Student: Here is the target, the ATP synthase epsilon chain from the PVC group: MSFQCTIVTPEQQLLDQTVTQAILPAHDGQIGILTSRAPLLVKLGLGKLQIDLAGGKRQTYLVDGGIAQMKDNKLTVLTSAAWAPQDIDAAAARAEYDEALNAKPSDQRGVQDRQRKLNRAKMKQEMAGAK

And here is the starting nanobody: QVQLVESGGGLVQAGGSLRLACIASGRTDSVNMMAWFRQAPGKEREFVAAIVVLDGLTYYGESVKGRFTISRDNAKNTVYLQMNRLKPEDTAVYFCAAAKDLSAEFRSSSFYEFWGQGTQVTVSS

This is the structural model for those sequences.
């Protein structure tokens, strides 16, 4: 059984394909999506979005926030940013990590923002190596 | 049912700014996408900007990116369009639109279920 999956960023539509499974990085944990799911609307966190295409091929994206809706056998993912492993520049990801590490935040929100940037840069480095 | 009412239009000189507001009423808890479209005489309706209600993600048409900002006040069920560095080409009737669902086709006017009556923006040179 399959369903349609679309992934959209502010700049472009990254995916519009029929898939058999998706694993979403919900802000409170991972959520698996299969066909015939009850309607679902969920906020996304920072993490890996995995999809399985017909024929068994697997694609993975790093996403940074957004929202996903499963309804009428269609999964729609609207995100602020997404990266495929082949599009990640490992050197740029390392520089991003070092810049965040050297930041000196002055309040609690700044500390949380710094931690998110460190996590994102680390995930980019890992995904670029796992290509 | 959702009702949308736009305000804030008017006449402004090129280079100026305007802020449009769209107040939603009725069953607003069912709305997940809100957008601004515009239509100049003799032209098709053009996507301007959209906002995802729950998450606050924003999207812009290429002709307005960097100049316009869409935002939302959750407490007042109001969506705003801040329009800066206005050009005569921005002259149009601006429409607020809303939909219950998310869609990759959020730039298409046919996706939206609810529409306001529009507010005129005129930019003089």
């Amino acid at each position: 059984m399959s369903f349609q999956c679309t992934i959209v960023t502010p700049e472009q539509q990254l995916l519009d394909q029929t898939v058999t499974q998706a694993i979403l990085p919900a802000h409170d944990g991972q959520i698996g999506i299969l066909t015939s799911r009850a309607p679902l609307l969920v906020k996304l966190g920072l993490g890996k979005l995995q999809i399985d295409l017909a024929g068994g091929k697997r694609q993975t994206y790093l996403v940074d926030g957004g929202i996903a809706q499963m309804k009428d056998n269609k999964l729609t993912v609207l995100t602020s940013a997404a990266w495929a492993p082949q599009d990640i520049d490992a050197a740029a990801a390392r520089a991003e990590y070092d810049e965040a590490l050297n930041a000196k935040p002055s309040d609690q929100r700044g500390v949380q923002d710094r931690q998110r940037k460190l996590n994102r840069a680390k995930m980019k480095q890992e995904m670029a190596g796992a290509k | 049912q959702v009702q949308l009412v736009e305000s804030g239009g008017g006449l402004v000189q090129a280079g100026g700014s305007l802020r449009l507001a769209c107040i939603a009423s009725g069953r607003t808890d069912s709305v997940n996408m809100m957008a601004w479209f515009r239509q100049a005489p003799g032209k098709e309706r053009e996507f301007v900007a959209a906002i995802v209600v729950l998450d606050g993600l924003t999207y812009y048409g290429e002709s307005v990116k960097g100049r316009f900002t869409i935002s939302r006040d959750n407490a007042k069920n109001t969506v705003y369009l801040q329009m800066n560095r206005l050009k005569p080409e921005d002259t149009a009737v601006y429409f607020c639109a809303a939909a219950k669902d998310l869609s990759a086709e959020f730039r298409s006017s046919s996706f939206y279920e609810f529409w306001g009556q529009g507010t005129q923006v005129t930019v003089s040179s």

How does it sit?

Tutor: Every structure and every verdict on binding here comes from computation, not experiment. Numbering runs sequentially along each chain, without an antibody scheme.

The binder rests mainly on the target's strands. In CDR2, Val52, Leu54 and Asp55 gather around target Ile67, while Leu57 lies against target Leu78 to Ser80 and Tyr59 against target Thr9 and Pro10. In CDR3, Leu102 nestles among target Leu41, Ile67, Gln69, Thr76 and Leu78. Nearby, binder Asp101 forms a salt bridge with target Lys71, and binder Phe106 covers target Val8 and Leu78.

Student: What does the substitution M33V do? This CDR1 methionine only grazes target Leu78.

Tutor: The modelled interface deteriorates, and the variant has no reliable placement. Shorter, branched valine may support the binding loops less well, but so faint a contact explains little.

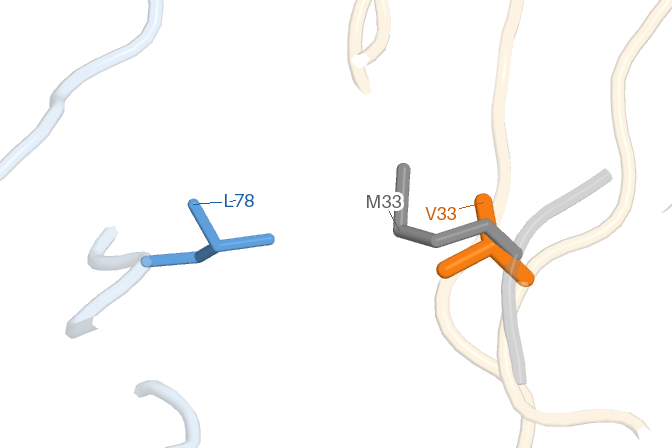
M33V near target Leu78, with the old side chain gray, the new one orange and target residues blue. Here and below, any dashes link polar atoms that lie close in one sampled model; only those that persist from model to model count as bonds in the text.

Student: And D55A, where the aspartate lies against target Gly66 and Ile67?

Tutor: The modelled interface improves, making this the parent sequence. Ala55 keeps the Ile67 contact, though binder Tyr59 loses target Thr9. A charged carboxylate is costly to strip of water beside a hydrophobic residue, and alanine probably avoids that cost.

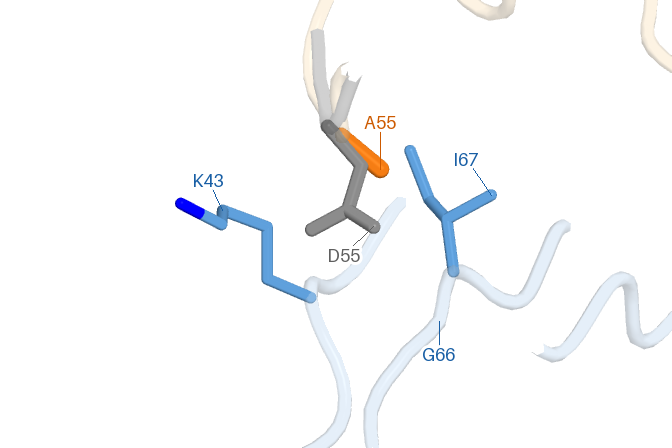
D55A with target Lys43, Gly66 and Ile67.

Student: Binder Leu54 now touches target Leu41 and Ile67. What about L54M?

Tutor: The modelled interface is essentially unchanged, so the parent stays. Methionine keeps both contacts and reaches target Lys43, apparently an even exchange of hydrophobic side chains.

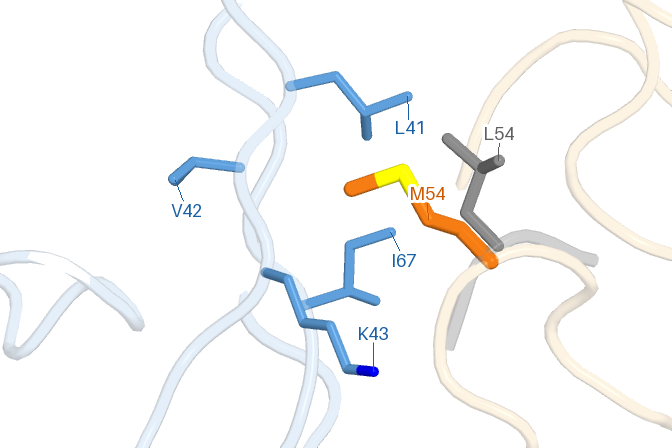
L54M with target Leu41, Val42, Lys43 and Ile67.

Student: Suppose that leucine takes L54I, together with Y59K at the tyrosine resting on target Pro10?

Tutor: The modelled interface deteriorates sharply, with no dependable pose. Lysine gives up a ring well suited to lying against proline, and isoleucine branches closer to the backbone than leucine. Either could be responsible.

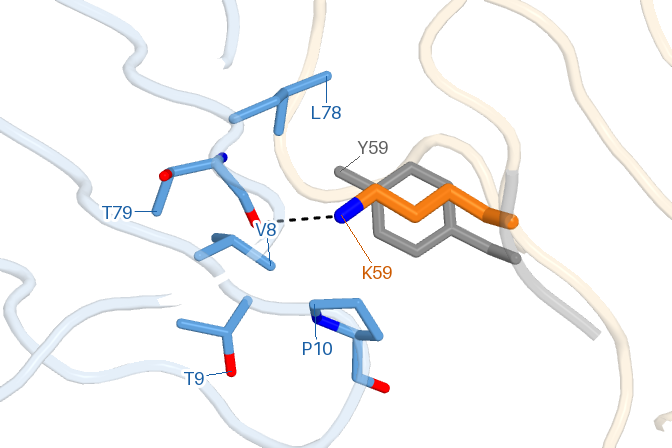
Y59K with target Val8, Thr9, Pro10, Leu78 and Thr79.

Student: How about K100Q with L102Q? Binder Lys100 just brushes target Gln69, while Leu102 fills its mostly hydrophobic patch and makes a backbone hydrogen bond to Gln69.

Tutor: Here too the modelled interface deteriorates greatly, and no convincing pose emerges. A polar amide among target Leu41, Ile67 and Leu78 is the likelier cause, though the substitutions are not separated.

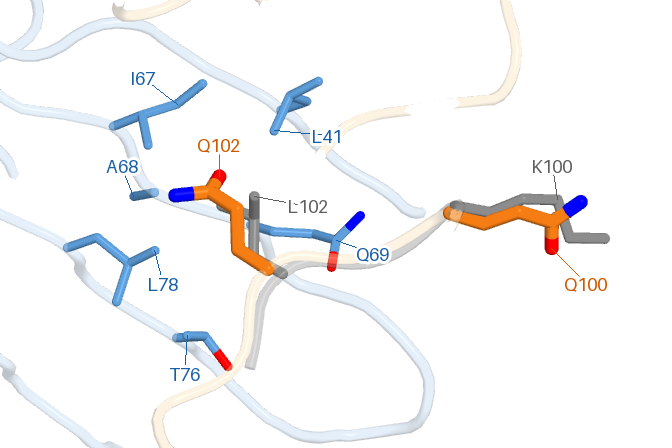
L102Q and K100Q laid onto the earlier design's pose, with target Leu41, Ile67, Gln69 and Leu78.

Student: What if L102H alone replaces the leucine in that patch?

Tutor: That single substitution makes the modelled interface deteriorate severely, leaving the pose uncertain. Histidine's flat, polar ring presumably matches neither the shape nor the greasiness of the site.

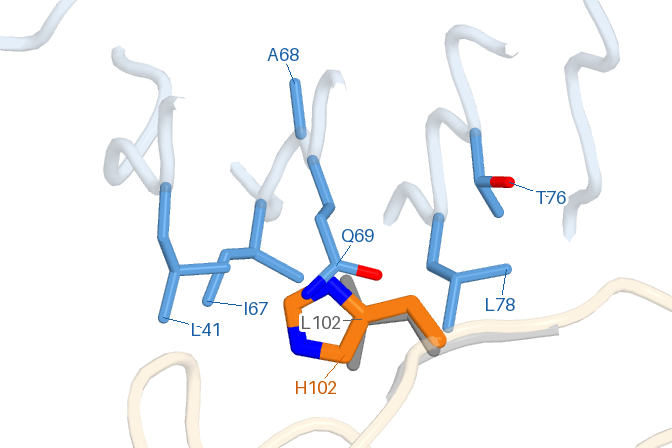
L102H laid onto the earlier design's pose, with target Leu41, Ile67, Gln69 and Leu78.

Student: And L54M with L102N, changing both leucines that touch target Leu41 and Ile67?

Tutor: The modelled interface deteriorates heavily, again without a settled pose. Since L54M alone is neutral, suspicion falls on Asn102, which is roughly leucine-shaped but polar.

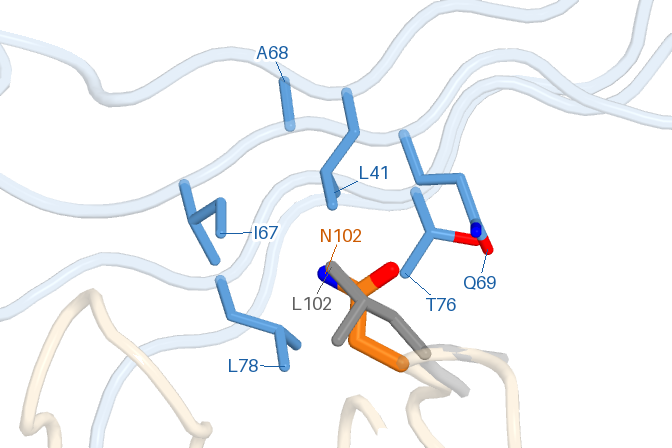
L102N laid onto the earlier design's pose, with target Leu41, Ile67, Gln69 and Leu78.

Student: What about A55I, at the alanine touching target Ile67, plus L102Y in the neighboring patch?

Tutor: The modelled interface deteriorates, and the binder sits differently. Ile55 now meets target Val8, while Tyr102 lies against target Val8, Thr9, Pro10, Leu78 and Thr79, without the Gln69 hydrogen bond. The added bulk may not fit the original arrangement.

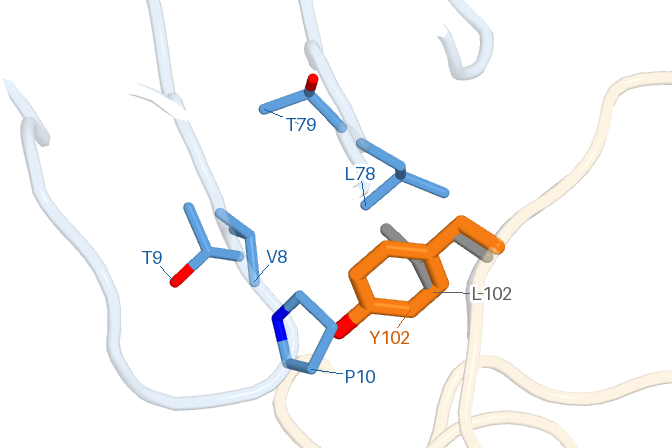
L102Y with the old binder laid onto the new pose, beside target Val8, Thr9, Pro10, Leu78 and Thr79.

Student: Binder Ser103 skims target Thr76 and Leu78, and binder Arg107 hydrogen-bonds to the backbone of target Pro10. What follows from S103R with R107N?

Tutor: The modelled interface deteriorates drastically, and no pose can be trusted. Arginine may crowd position 103, or asparagine may be too short to reach Pro10.

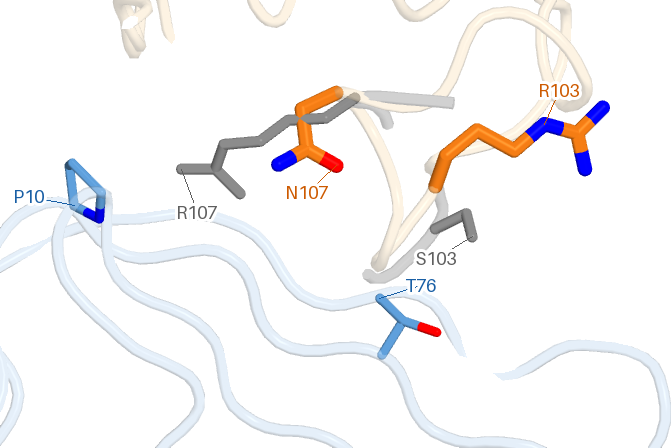
S103R and R107N with target Pro10 and Thr76.

Student: And L54E with T58P? The leucine touches target Leu41 and Ile67, and the threonine has no consistent contact.

Tutor: With this pair the modelled interface improves, giving a new parent sequence. Glu54 leaves Leu41, keeps Ile67 and forms a salt bridge with target Lys43. Pro58 makes no lasting contact, but binder Tyr59 gains a hydrogen bond to the backbone of target Thr79. Charge pairing may help, as may proline stiffening CDR2, so neither earns sole credit.

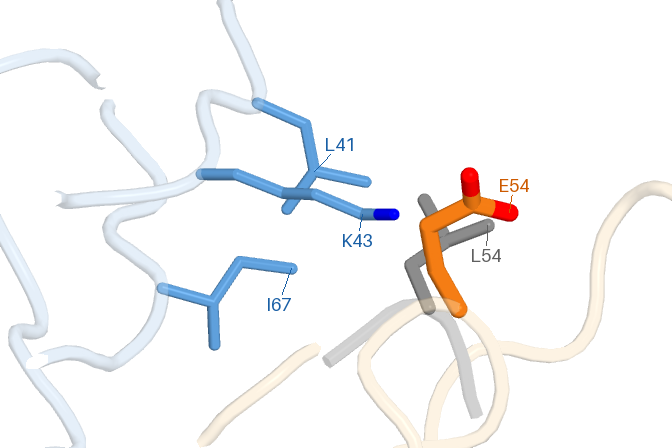
L54E with target Leu41, Lys43 and Ile67.

Student: What of N32S with L102P? Binder Asn32 lightly touches target Leu41 and Gln69, both also partners of Leu102.

Tutor: The modelled interface deteriorates. Ser32 has no stable contact, and Pro102 keeps only Gln69 and Leu78, losing the hydrogen bond. Proline lacks a backbone NH and leucine's reach, which could explain both losses.

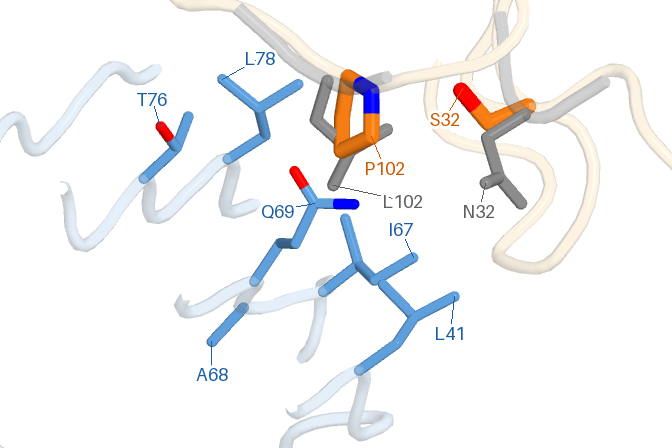
L102P and N32S with target Leu41, Ile67, Gln69 and Leu78.

Student: Then M33I with E54M, changing the methionine near target Leu78 and the glutamate paired with target Lys43?

Tutor: This variant's modelled interface also deteriorates. Ile33 makes no regular contact, while Met54 touches target Val42, Lys43 and Ile67 but cannot form a salt bridge. That loss may matter, although both branched replacements for Met33 also appear in poorer variants.

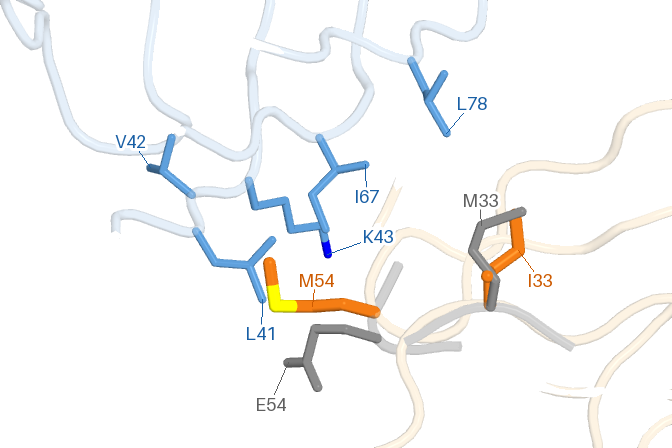
E54M and M33I with target Leu41, Val42, Lys43, Ile67 and Leu78.

Student: What if N32S accompanies L102W, at the same two positions facing target Leu41 and Gln69?

Tutor: The modelled interface deteriorates badly, with no credible placement. Tryptophan is hydrophobic but probably too large for leucine's space, though Ser32 may contribute.

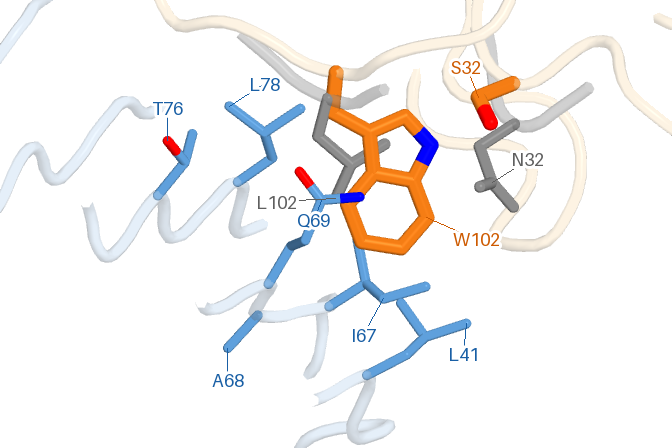
L102W and N32S with target Leu41, Ile67, Gln69 and Leu78.

Student: Binder Leu57 lies on target Leu78, Thr79 and Ser80, and Ala104 grazes target Thr6, Val8, Gln13 and Thr76. How do L57I and A104Y fare?

Tutor: The modelled interface deteriorates by a wide margin. Ile57 trades Leu78 for target Pro10 and Gly66, and Tyr104 presses on Thr6 and Val8. Binder Glu54 stops packing against target Lys43, and binder Tyr59 loses its hydrogen bond. A large ring replacing alanine may nudge the binder out of place, but neither substitution is isolated.

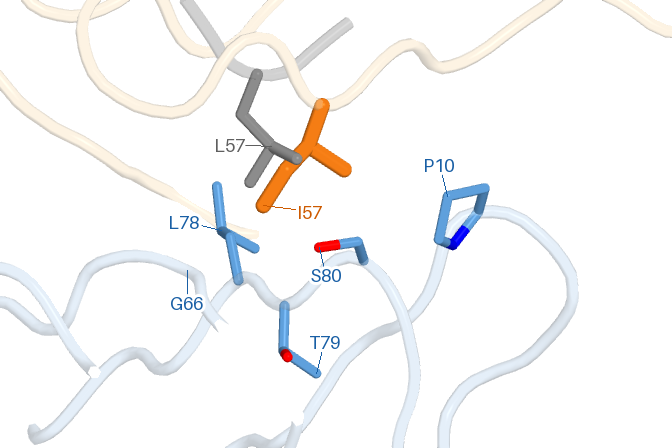
L57I with target Pro10, Gly66, Leu78, Thr79 and Ser80.

Student: And A55G with R107S, where alanine touches target Ile67 and arginine bonds to target Pro10?

Tutor: The modelled interface deteriorates. Neither new residue holds a contact, and binder Glu54 comes away from target Lys43. Both replacements seem too short, and glycine may also loosen CDR2.

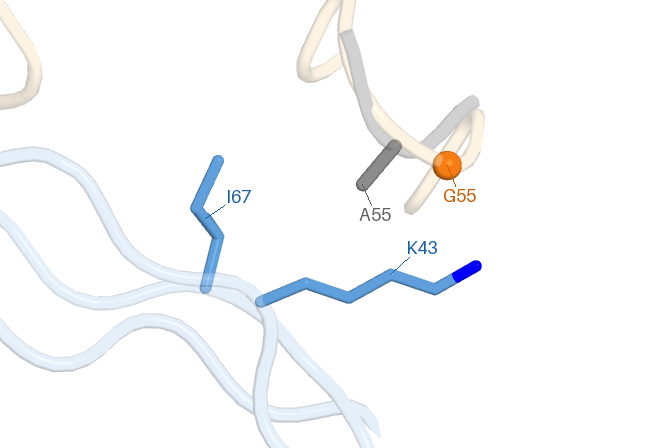
A55G with target Lys43 and Ile67.

Student: What about Y59W with F106H? The tyrosine touches target Thr9 and Pro10 and bonds to Thr79, while the phenylalanine covers target Val8 and Leu78.

Tutor: Again the modelled interface deteriorates. Trp59 keeps Thr9 and Pro10 and adds Leu78, but lacks the hydrogen bond. His106 has no persistent contact, suggesting that a polar ring suits that hydrophobic surface poorly, though tryptophan may share the blame.

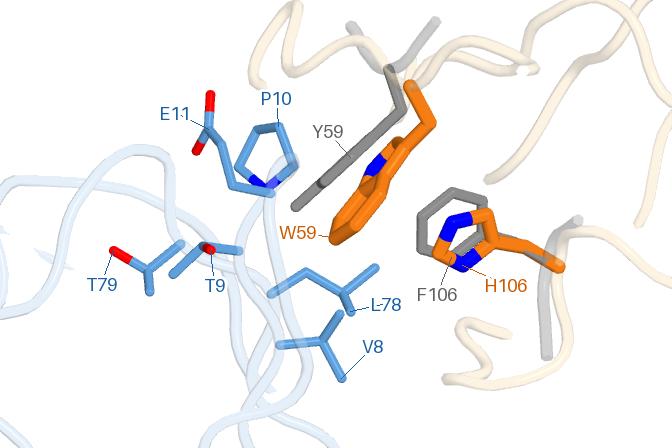
Y59W and F106H with target Val8, Thr9, Pro10, Leu78 and Thr79.

Student: And L57I with Y59F, at the leucine on target Leu78 to Ser80 and that same tyrosine?

Tutor: The modelled interface improves, and this becomes the parent sequence. Ile57 touches target Pro10, Thr79 and Ser80. Phe59 gives up the hydrogen bond but touches target Thr9, Pro10 and Leu78. Binder Val52, Asp101 and Leu102 gain target Leu78, Gln69 and Ala68 respectively, while Glu54, Ala55 and Phe106 lose target Lys43, Ile67 and Leu78 respectively. Better hydrophobic packing plausibly outweighs the losses. It also suggests that Tyr104 was the problem in the earlier L57I variant.

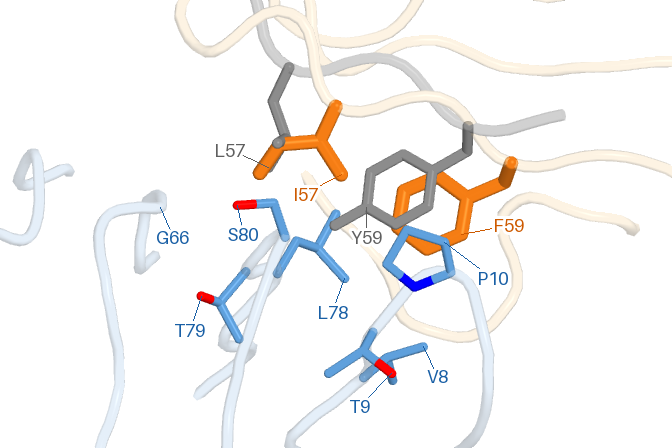
L57I and Y59F with target Thr9, Pro10, Leu78, Thr79 and Ser80.

Student: What happens with I57T and F106M? The isoleucine touches target Pro10, Thr79 and Ser80, and the phenylalanine target Val8.

Tutor: The modelled interface deteriorates steeply, leaving no well-defined pose. Threonine is smaller and more polar, and methionine replaces a rigid ring with a flexible chain. Either might undermine the packing.

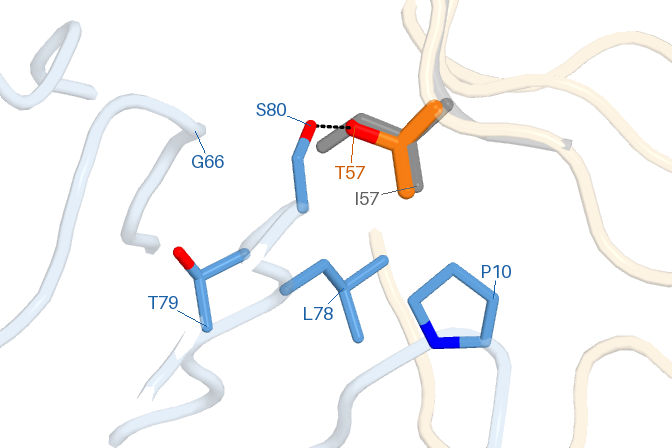
I57T with target Pro10, Gly66, Leu78, Thr79 and Ser80.

Student: Which design comes out best overall?

Tutor: The one carrying L54E, D55A, L57I, T58P and Y59F: QVQLVESGGGLVQAGGSLRLACIASGRTDSVNMMAWFRQAPGKEREFVAAIVVEAGIPFYGESVKGRFTISRDNAKNTVYLQMNRLKPEDTAVYFCAAAKDLSAEFRSSSFYEFWGQGTQVTVSS

Its modelled interface improves greatly over the start and is predicted with confidence.

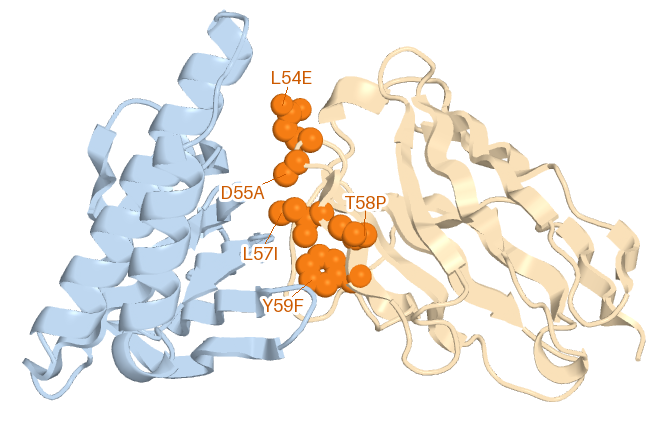
The whole final complex, target pale blue and binder pale orange, with side chains that differ from the start as orange spheres.

Student: So what does this target want from a binder?

Tutor: The predictions favor leucine at binder position 102, filling the patch around target Leu41, Ile67 and Leu78 and bonding through its backbone to Gln69. Beside it, binder Asp101 pairs with target Lys71 and hydrogen-bonds to Gln69. They also favor hydrophobic cover from binder Ile57 and Phe59 around target Pro10, Phe106 on target Val8, and Met33 and Val52 on target Leu78.

Alanine beats aspartate at binder position 55. Glu54 with Pro58 is favored as a pair, although the Lys43 salt bridge is absent from the final model.

The clearest thing to avoid is replacing Leu102 with a polar residue, an aromatic ring or proline. Shortening Met33 is also disfavored. On the weaker evidence of paired substitutions, the predictions discourage bulk at binder positions 103 and 104, polar residues at 57, loss of the nonpolar rings at 59 and 106, and shortening Arg107.